Substitutions in a minibinder against a Pelagicoccus DCC1-like protein

The target is a DCC1-like thiol-disulfide oxidoreductase family protein from an unclassified Pelagicoccus.

Target sequence: MRSRKTDVLPLERPLLVWDGDCDFCKRCVLLWRRLVKQNVDDCPYQECSMQLDSVSSEQFARRVYLLEPGGNHLGGASAVYRSLASTRLRFLDRLYSKSHTFAAISETVYAFVARHRSVFSELLGALLPKKA

Starting binder sequence: RRRRRRRRRRRRRRRRRERRERRRRIRRVLVVLEEMFESLSRVPERMMDRYARRLARGGDGDEDAAFDLVVAMLANDLIRYLMREIRRYLLRQ

Here is the predicted structure of the unmutated complex.
Amino acid sequence: MRSRKTDVLPLERPLLVWDGDCDFCKRCVLLWRRLVKQNVDDCPYQECSMQLDSVSSEQFARRVYLLEPGGNHLGGASAVYRSLASTRLRFLDRLYSKSHTFAAISETVYAFVARHRSVFSELLGALLPKKA
Amino acid sequence: RRRRRRRRRRRRRRRRRERRERRRRIRRVLVVLEEMFESLSRVPERMMDRYARRLARGGDGDEDAAFDLVVAMLANDLIRYLMREIRRYLLRQ
């Protein structure tokens, strides 16, 4: 059933969908926003309405997704790298698409970080303090 | 004079507590990093084995398979190097 939250489709720009109940994710998104600026939008899945038959709310809670204007979607590390393709870090997206090994490593790191959010949240807070 | 001694003792206790807390955080990070590198080390090994078998059978020697094998070999070396350096650094702490 469709949510009665803010409608985000159809898209003008890529949209990163993340877990709004996850403090680690929120910190990451704040840093990510500084990199992508105006080129990519974001929305917590709890606050936006999406009409994707192939992605459930449970899947949105497990990992980030990038929704592209043409209707394509990506999850996990691939979503992060594609969202950075307009930035100095665009080589990550290129390498992900060219190397199955790099892609597998990237998704393993992503899954591991997602599983151990509290530990990496402490590390992130020590390196990158919260915005005032 | 008495007030100065109490302030010094409070600062020492606070510093000792802060150091203990830092050591605990570092230990947790070490355990998690060790687990991560164990998982990561298996990825390039599996990929090297897969592509080496493919090439040995005389299969399609496409450029993408060759490129990915090189990436796997470099990733394997880098992961092992980083594991060693992280252990060395964190043990010195």
């Amino acid at each position: 059933m469709r949510s009665r939250k803010t409608d985000v489709l159809p898209l003008e720009r890529p949209l990163l969908v993340w877990d709004g109940d996850c403090d680690f994710c929120k910190r990451c998104v704040l840093l990510w926003r500084r990199l992508v600026k105006q080129n990519v939008d974001d929305c917590p899945y709890q606050e936006c309405s999406m009409q994707l038959d192939s992605v459930s709310s449970e899947q949105f809670a497990r990992r980030v997704y990038l929704l592209e204007p043409g209707g394509n979607h990506l999850g996990g590390a691939s979503a992060v790298y594609r969202s950075l393709a307009s930035t100095r870090l665009r080589f990550l997206d290129r390498l992900y698409s060219k190397s199955h090994t790099f892609a597998a490593i990237s998704e393993t790191v992503y899954a591991f970080v997602a599983r151990h959010r509290s530990v990496f949240s402490e590390l992130l807070g020590a390196l990158l303090p919260k915005k005032a | 004079r008495r007030r100065r001694r109490r302030r010094r003792r409070r600062r020492r206790r606070r510093r000792r507590r802060e150091r203990r807390e830092r050591r605990r955080r570092i230990r947790r990070v070490l355990v998690v990093l060790e687990e991560m590198f164990e998982s990561l080390s298996r990825v390039p090994e599996r990929m090297m084995d897969r592509y080496a078998r493919r090439l040995a059978r005389g299969g399609d020697g496409d450029e993408d398979a060759a490129f990915d094998l090189v990436v796997a070999m470099l990733a394997n070396d880098l992961i092992r190097y980083l594991m060693r350096e992280i252990r060395r650094y964190l043990l010195r702490q």

All structures and changes in binding described here come from computation, not from measurement.

1. The starting binder is the first parent, and it receives V29->I and G58->S, both in helix 1. V29 rests against target V119, while G58 has no regular partner on the target. The modelled interface improves, and both substitutions carry forward. I29 now lies against target E122 and L123, and binder D68 gains a backbone hydrogen bond to target T101. Since S58 stays out of contact, the longer reach of isoleucine is the likelier cause, though neither substitution is tested alone.

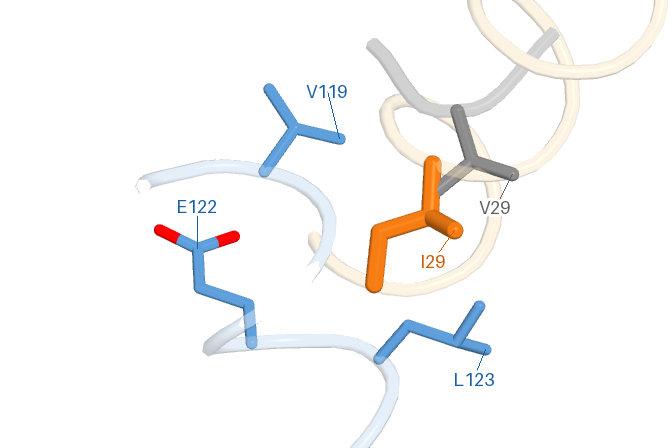
V29->I beside target V119, E122 and L123, with the old side chain gray, the new one orange and target residues blue. These views use one predicted model apiece and draw its polar contacts as dashes; the description keeps to bonds found in a majority of the models.

2. This mutant combines R25->K in helix 1 with D68->E and A72->R in helix 2. R25 touches target E122, A72 touches target T101, and D68 hydrogen-bonds to target S99 and T101 and to the backbone of H100 and T101. Predicted binding is much weaker, so the parent stays. K25 keeps its contact, E68 keeps most of the hydrogen bonds, and R72 only grazes T101. The longer glutamate or the bulky arginine may fit poorly where this target helix begins.

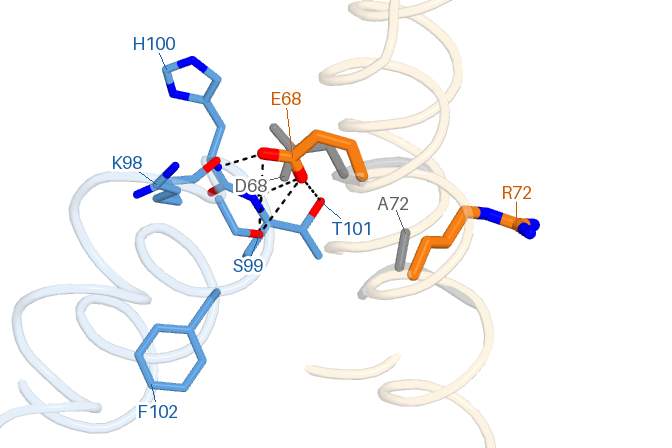
D68->E and A72->R with target residues K98 through F102.

3. Helix 1 takes V31->P, M36->F and L40->V. V31 makes no lasting contact, M36 touches target F112, and L40 lies across target I105, T108 and V109. The mutant is more likely to bind, by the model, and becomes the parent. F36 reaches target V109, F112 and F120, while V40 keeps only V109. Binder V43 adds target T108, and binder P44 adds target I105. The ring plausibly fills a hydrophobic patch as the smaller valine lets the helix settle closer, but the three effects cannot be separated.

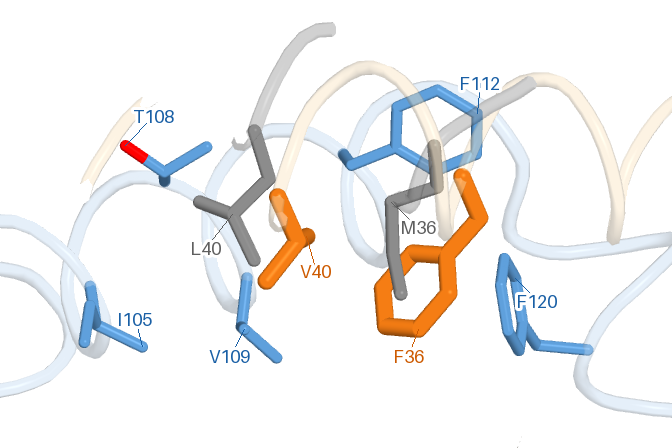
L40->V and M36->F with target I105, T108, V109, F112 and F120.

4. M48->F in helix 1 and R92->A in helix 2 replace residues that have no consistent contact with the target. The pair is predicted to be harmless, leaving binding about the same, and the parent is kept. Neither new side chain engages the target, which probably explains the indifference.

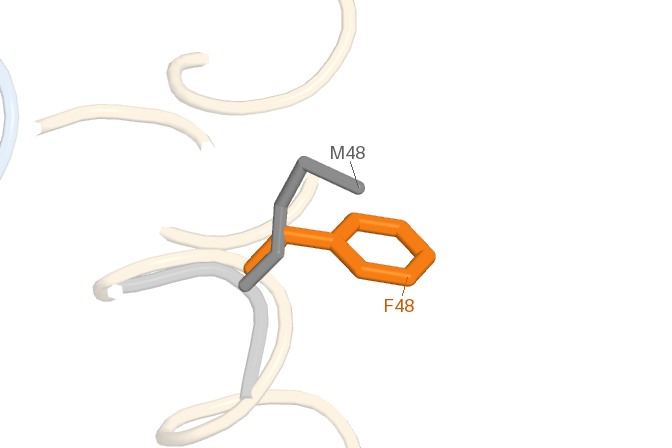
M48->F, with no target residue near enough to be drawn.

5. R22->A and E35->G in helix 1 come with F67->S and D68->P in helix 2. R22 is off the interface, E35 touches target F112, F67 rests on target L95, K98 and S99, and D68 bonds to target S99 through T101. The modelled interface deteriorates sharply, and the mutant is dropped. The model cannot place it reliably, so its contacts are unknown. Losing both an aromatic ring and a hydrogen-bonding carboxylate is a likely cause, and glycine and proline may also destabilize the helices.

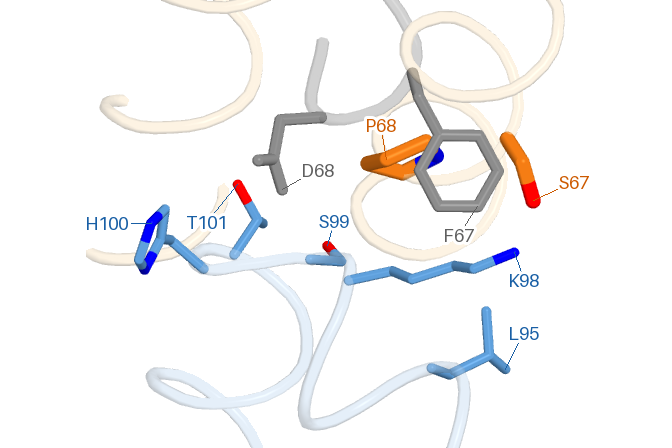
D68->P and F67->S near target L95 and K98 through T101.

6. The substitutions here are F36->I and A72->N. In the parent, F36 sits among target V109, F112 and F120, and A72 just brushes target T101. Together they are predicted to diminish binding greatly and are not kept. No dependable bound arrangement emerges. Isoleucine may cover the hydrophobic patch less well than a ring, or asparagine may crowd T101.

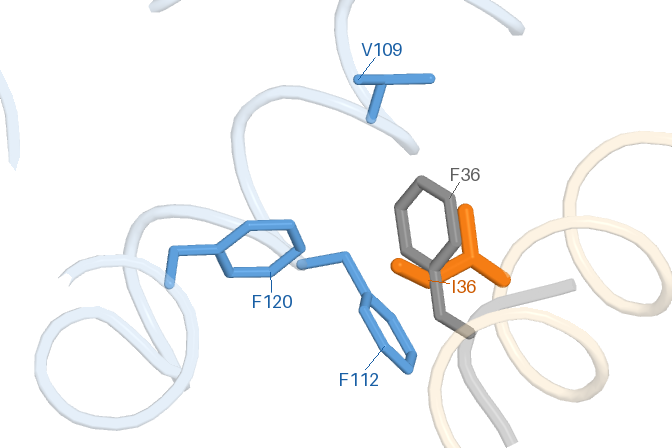
F36->I with target V109, F112 and F120.

7. E35->R reverses a charge beside target F112, and D68->F puts a ring in place of the aspartate bonded to target S99 through T101. By the model, this mutant is far less likely to bind, and the parent stands. Its position on the target is uncertain. A phenylalanine side chain cannot reproduce the aspartate's hydrogen bonds, making that the stronger suspect, although the charge reversal may contribute.

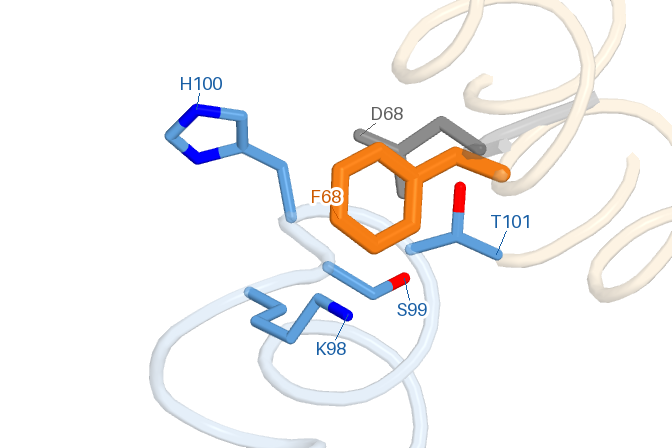
D68->F overlaid on the parent's pose, with target K98 through T101.

8. F36->N and Y51->H in helix 1 join F67->A and V71->F in helix 2. F36 occupies the patch around target F112, Y51 skims target H100 and T101, F67 meets target L95, K98 and S99, and V71 touches target T101 and F102. The set is predicted to be very harmful and is discarded. With no trustworthy placement, there are no new contacts to read. Removing two interface phenylalanines probably costs much buried surface, and it obscures whatever F71 does.

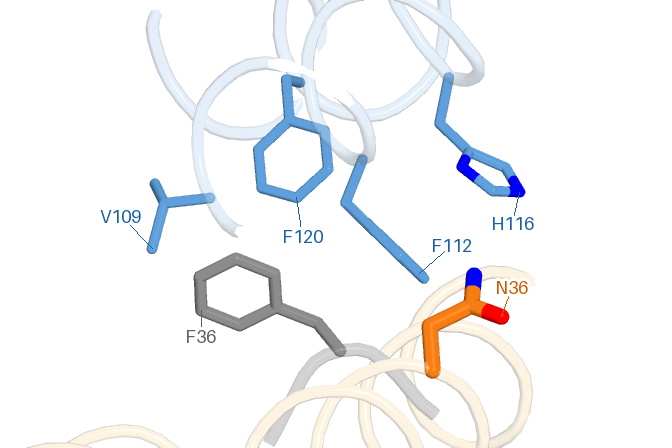
F36->N overlaid on the parent's pose, with target V109, F112, H116 and F120.

9. Y51->W and A72->M enlarge two residues in light contact with the target, Y51 near H100 and T101, and A72 near T101. Predicted binding is far weaker, and neither is retained. W51 loses regular contact, and M72 still only grazes T101. Binder V71 picks up target S99, but binder D68 loses its backbone hydrogen bond to T101. Added bulk may nudge helix 2 out of position, though these small shifts do not fully explain so large a loss.

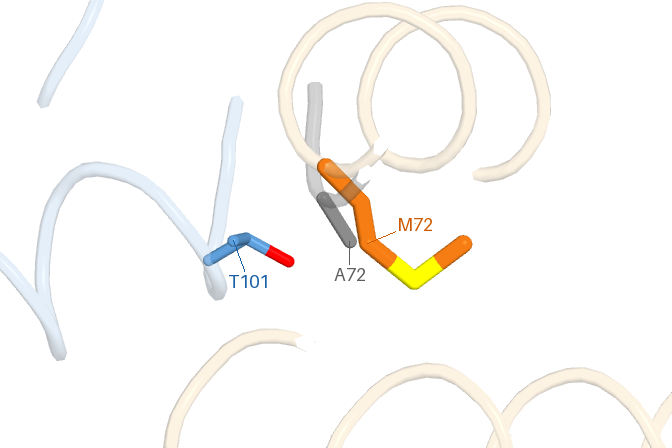
A72->M beside target T101.

10. F36->I, V40->A and F67->L each shrink a hydrophobic side chain. F36 touches target V109, F112 and F120, V40 shares V109, and F67 touches target L95, K98 and S99. The modelled interface deteriorates greatly, leaving the parent in place. I36 now meets target F112, H116 and F120, A40 moves to F112, and L67 keeps only K98 and S99. Binder V32 and E35 lose target F112 as binder S39 gains it. Helix 1 appears to slip, and the smaller residues' failure to reach target V109 and L95 is probably costly.

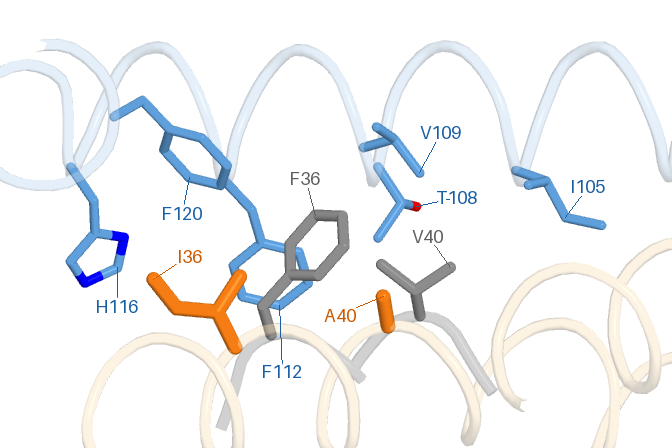
F36->I and V40->A with target I105, T108, V109, F112, H116 and F120.

11. This mutant carries E35->D, F36->Y and F67->Q. E35 and F36 both lean on target F112, F36 also meets target V109 and F120, and F67 covers target L95, K98 and S99. The combination is predicted to diminish binding severely and is set aside. The model finds no convincing way to seat it. Tyrosine keeps the ring but may bury a hydroxyl among nonpolar residues, while glutamine is probably a poor partner for L95.

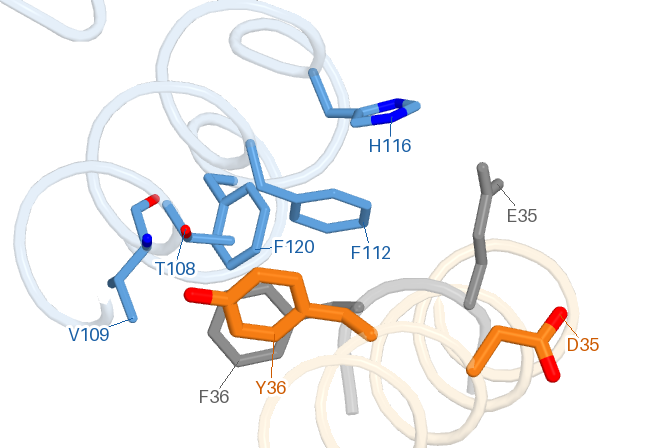
F36->Y and E35->D with target T108, V109, F112, H116 and F120.

12. L33->N in helix 1 accompanies F67->L and A75->R in helix 2. L33 touches target L123, F67 lies on target L95, K98 and S99, and A75 only just reaches target I105. The model rates this mutant much less likely to bind, so the parent continues. Its contacts cannot be assigned with confidence. Asparagine and arginine would bring polar groups toward hydrophobic target residues, and leucine may again fall short of L95.

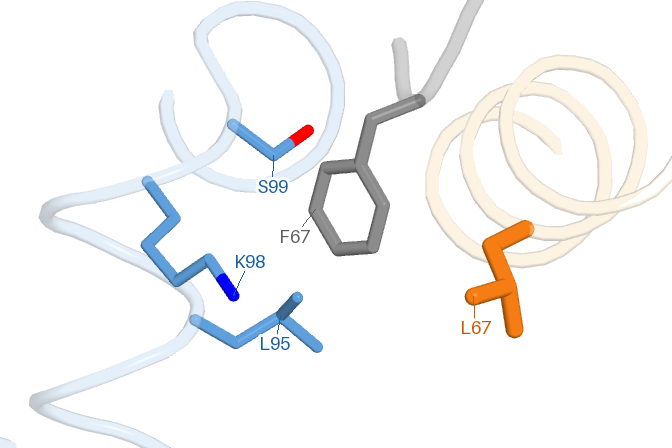
F67->L overlaid on the parent's pose, with target L95, K98 and S99.

13. I29->L, F36->K, D68->Y and A72->G alter both helices. I29 contacts target V119, E122 and L123, F36 fills the patch at target F112, D68 bonds to target S99 through T101, and A72 brushes T101. Predicted binding is very much weaker, and none carries forward. The bound geometry is unresolved. A charge in the hydrophobic patch and the loss of the carboxylate seem more important than the conservative change at binder position 29.

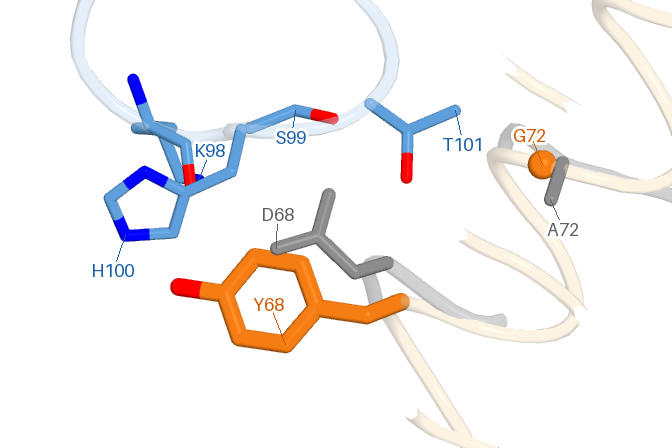
D68->Y and A72->G overlaid on the parent's pose, with target K98 through T101.

14. R25->I, Y51->E and F67->P are made together. R25 rests on target E122, Y51 lightly touches target H100 and T101, and F67 meets target L95, K98 and S99. They are predicted to be harmful, and the parent remains. I25 hardly reaches E122, while E51 and P67 have no regular partners. Binder D68 and A72 gain packing against target T101, but D68 loses its backbone hydrogen bond there. Binder I29 also loses target E122, and binder V71 loses target F102. Proline likely distorts helix 2 as well as removing the ring, yet the binder still docks without F67.

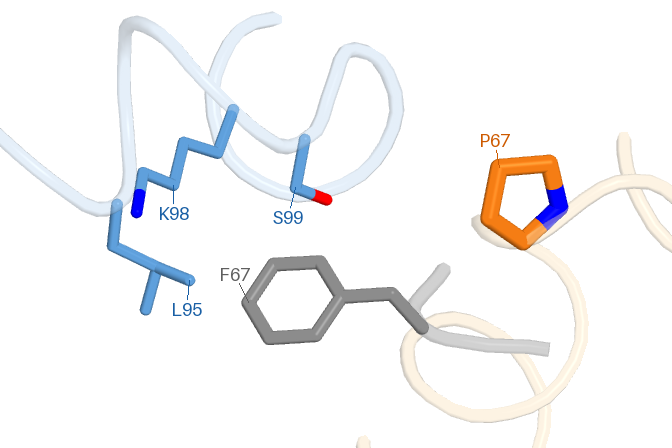
F67->P with target L95, K98 and S99.

15. Helix 1 receives R25->M, R28->K and V43->I, and helix 2 receives A75->P. R25 touches target E122, R28 forms a salt bridge with it, V43 sits against target A104, I105 and T108, and A75 grazes I105. The modelled interface deteriorates badly, and the mutant is rejected. No reliable complex is available to show why. Proline within helix 2 is a plausible cause, but so are replacing both arginines at E122 and adding bulk at binder position 43.

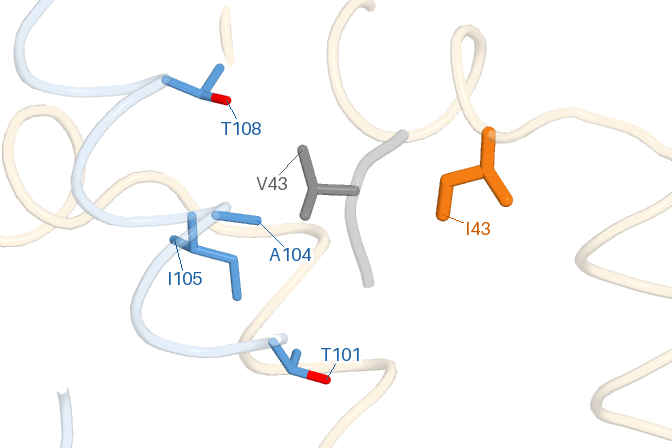
V43->I overlaid on the parent's pose, with target T101, A104, I105 and T108.

16. S39->D, M47->L and R50->M in helix 1 are combined with D68->Y. S39 skims target T108 and F112, M47 touches target T101, R50 has no persistent contact, and D68 bonds to target S99 through T101. The mutant is far less likely to bind, by the model, and is not adopted. Where it would sit is unclear. Like every earlier replacement of D68, this one accompanies a large loss, which suggests that the aspartate matters, although it never changes alone.

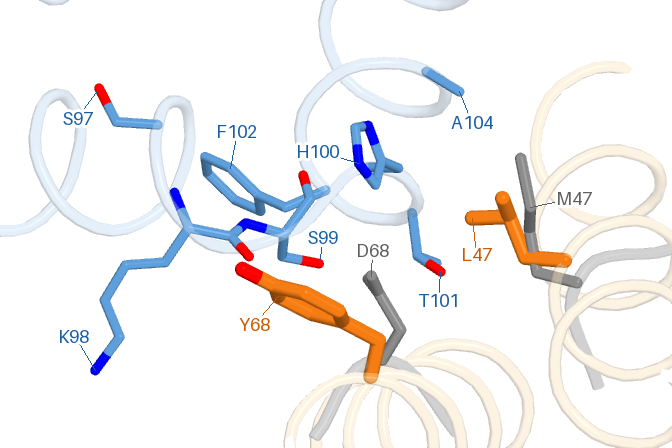
D68->Y and M47->L overlaid on the parent's pose, with target S97 through F102 and A104.

17. I26->N and M48->F in helix 1 come with V71->M and M83->D in helix 2. Only V71 is in steady contact, with target T101 and F102. The set is predicted to boost binding, and all four substitutions are kept. M71 retains both partners and reaches target L95, binder R25 adds target A126, and the other three new residues stay off the interface. The long, flexible methionine probably extends the hydrophobic contact. M48->F was part of a neutral pair in mutant 4, but indirect effects from it, N26 or D83 remain possible.

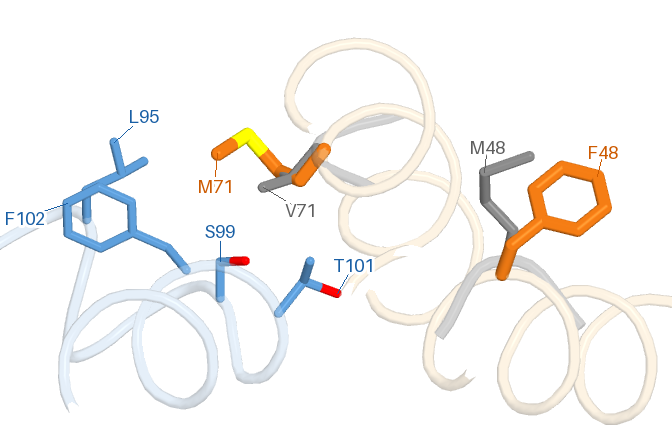
V71->M and M48->F with target L95, S99, T101 and F102.

The best design overall is mutant 17, which also inherits the substitutions of mutants 1 and 3. Its predicted binding is far stronger than that of the starting binder, and its interface is modelled with confidence.

Final binder sequence: RRRRRRRRRRRRRRRRRERRERRRRNRRILPVLEEFFESVSRVPERMFDRYARRLARSGDGDEDAAFDLVMAMLANDLIRYLDREIRRYLLRQ

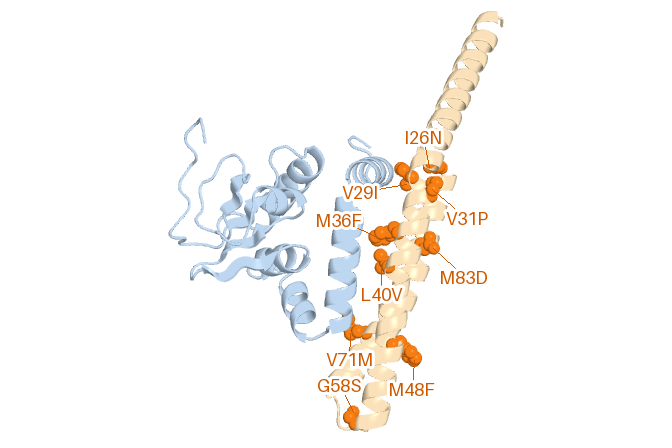
The whole final complex, with the target pale blue, the binder pale orange and side chains that differ from the start as orange spheres.

The predictions favor a binder that covers the target's hydrophobic helical faces and makes polar contacts at either end. On binder helix 1, that means phenylalanine at 36 against target V109, F112 and F120, flanked by valines at 32, 40 and 43. Binder I29 and L33 cover target L123, and binder R25 and R28 meet target E122.

On helix 2, the predictions favor aspartate at 68, whose short carboxylate side chain bonds to target S99 through T101. Beside it, phenylalanine at 67 and methionine at 71 share target L95, and alanine at 72 leaves room near T101. Binder D64 forms a salt bridge with target K98, while binder Y89 and L90 touch target L127 and L123, respectively.

The changes to avoid are polar, charged or shorter branched residues at binder position 36, removal of the ring at 67, replacement of D68 even by glutamate, extra bulk at 72 or 75, and proline along the contact face of helix 2. Every mutant combines substitutions, so these preferences are inferences, best supported at positions 36, 67, 68 and 72, where the pattern recurs.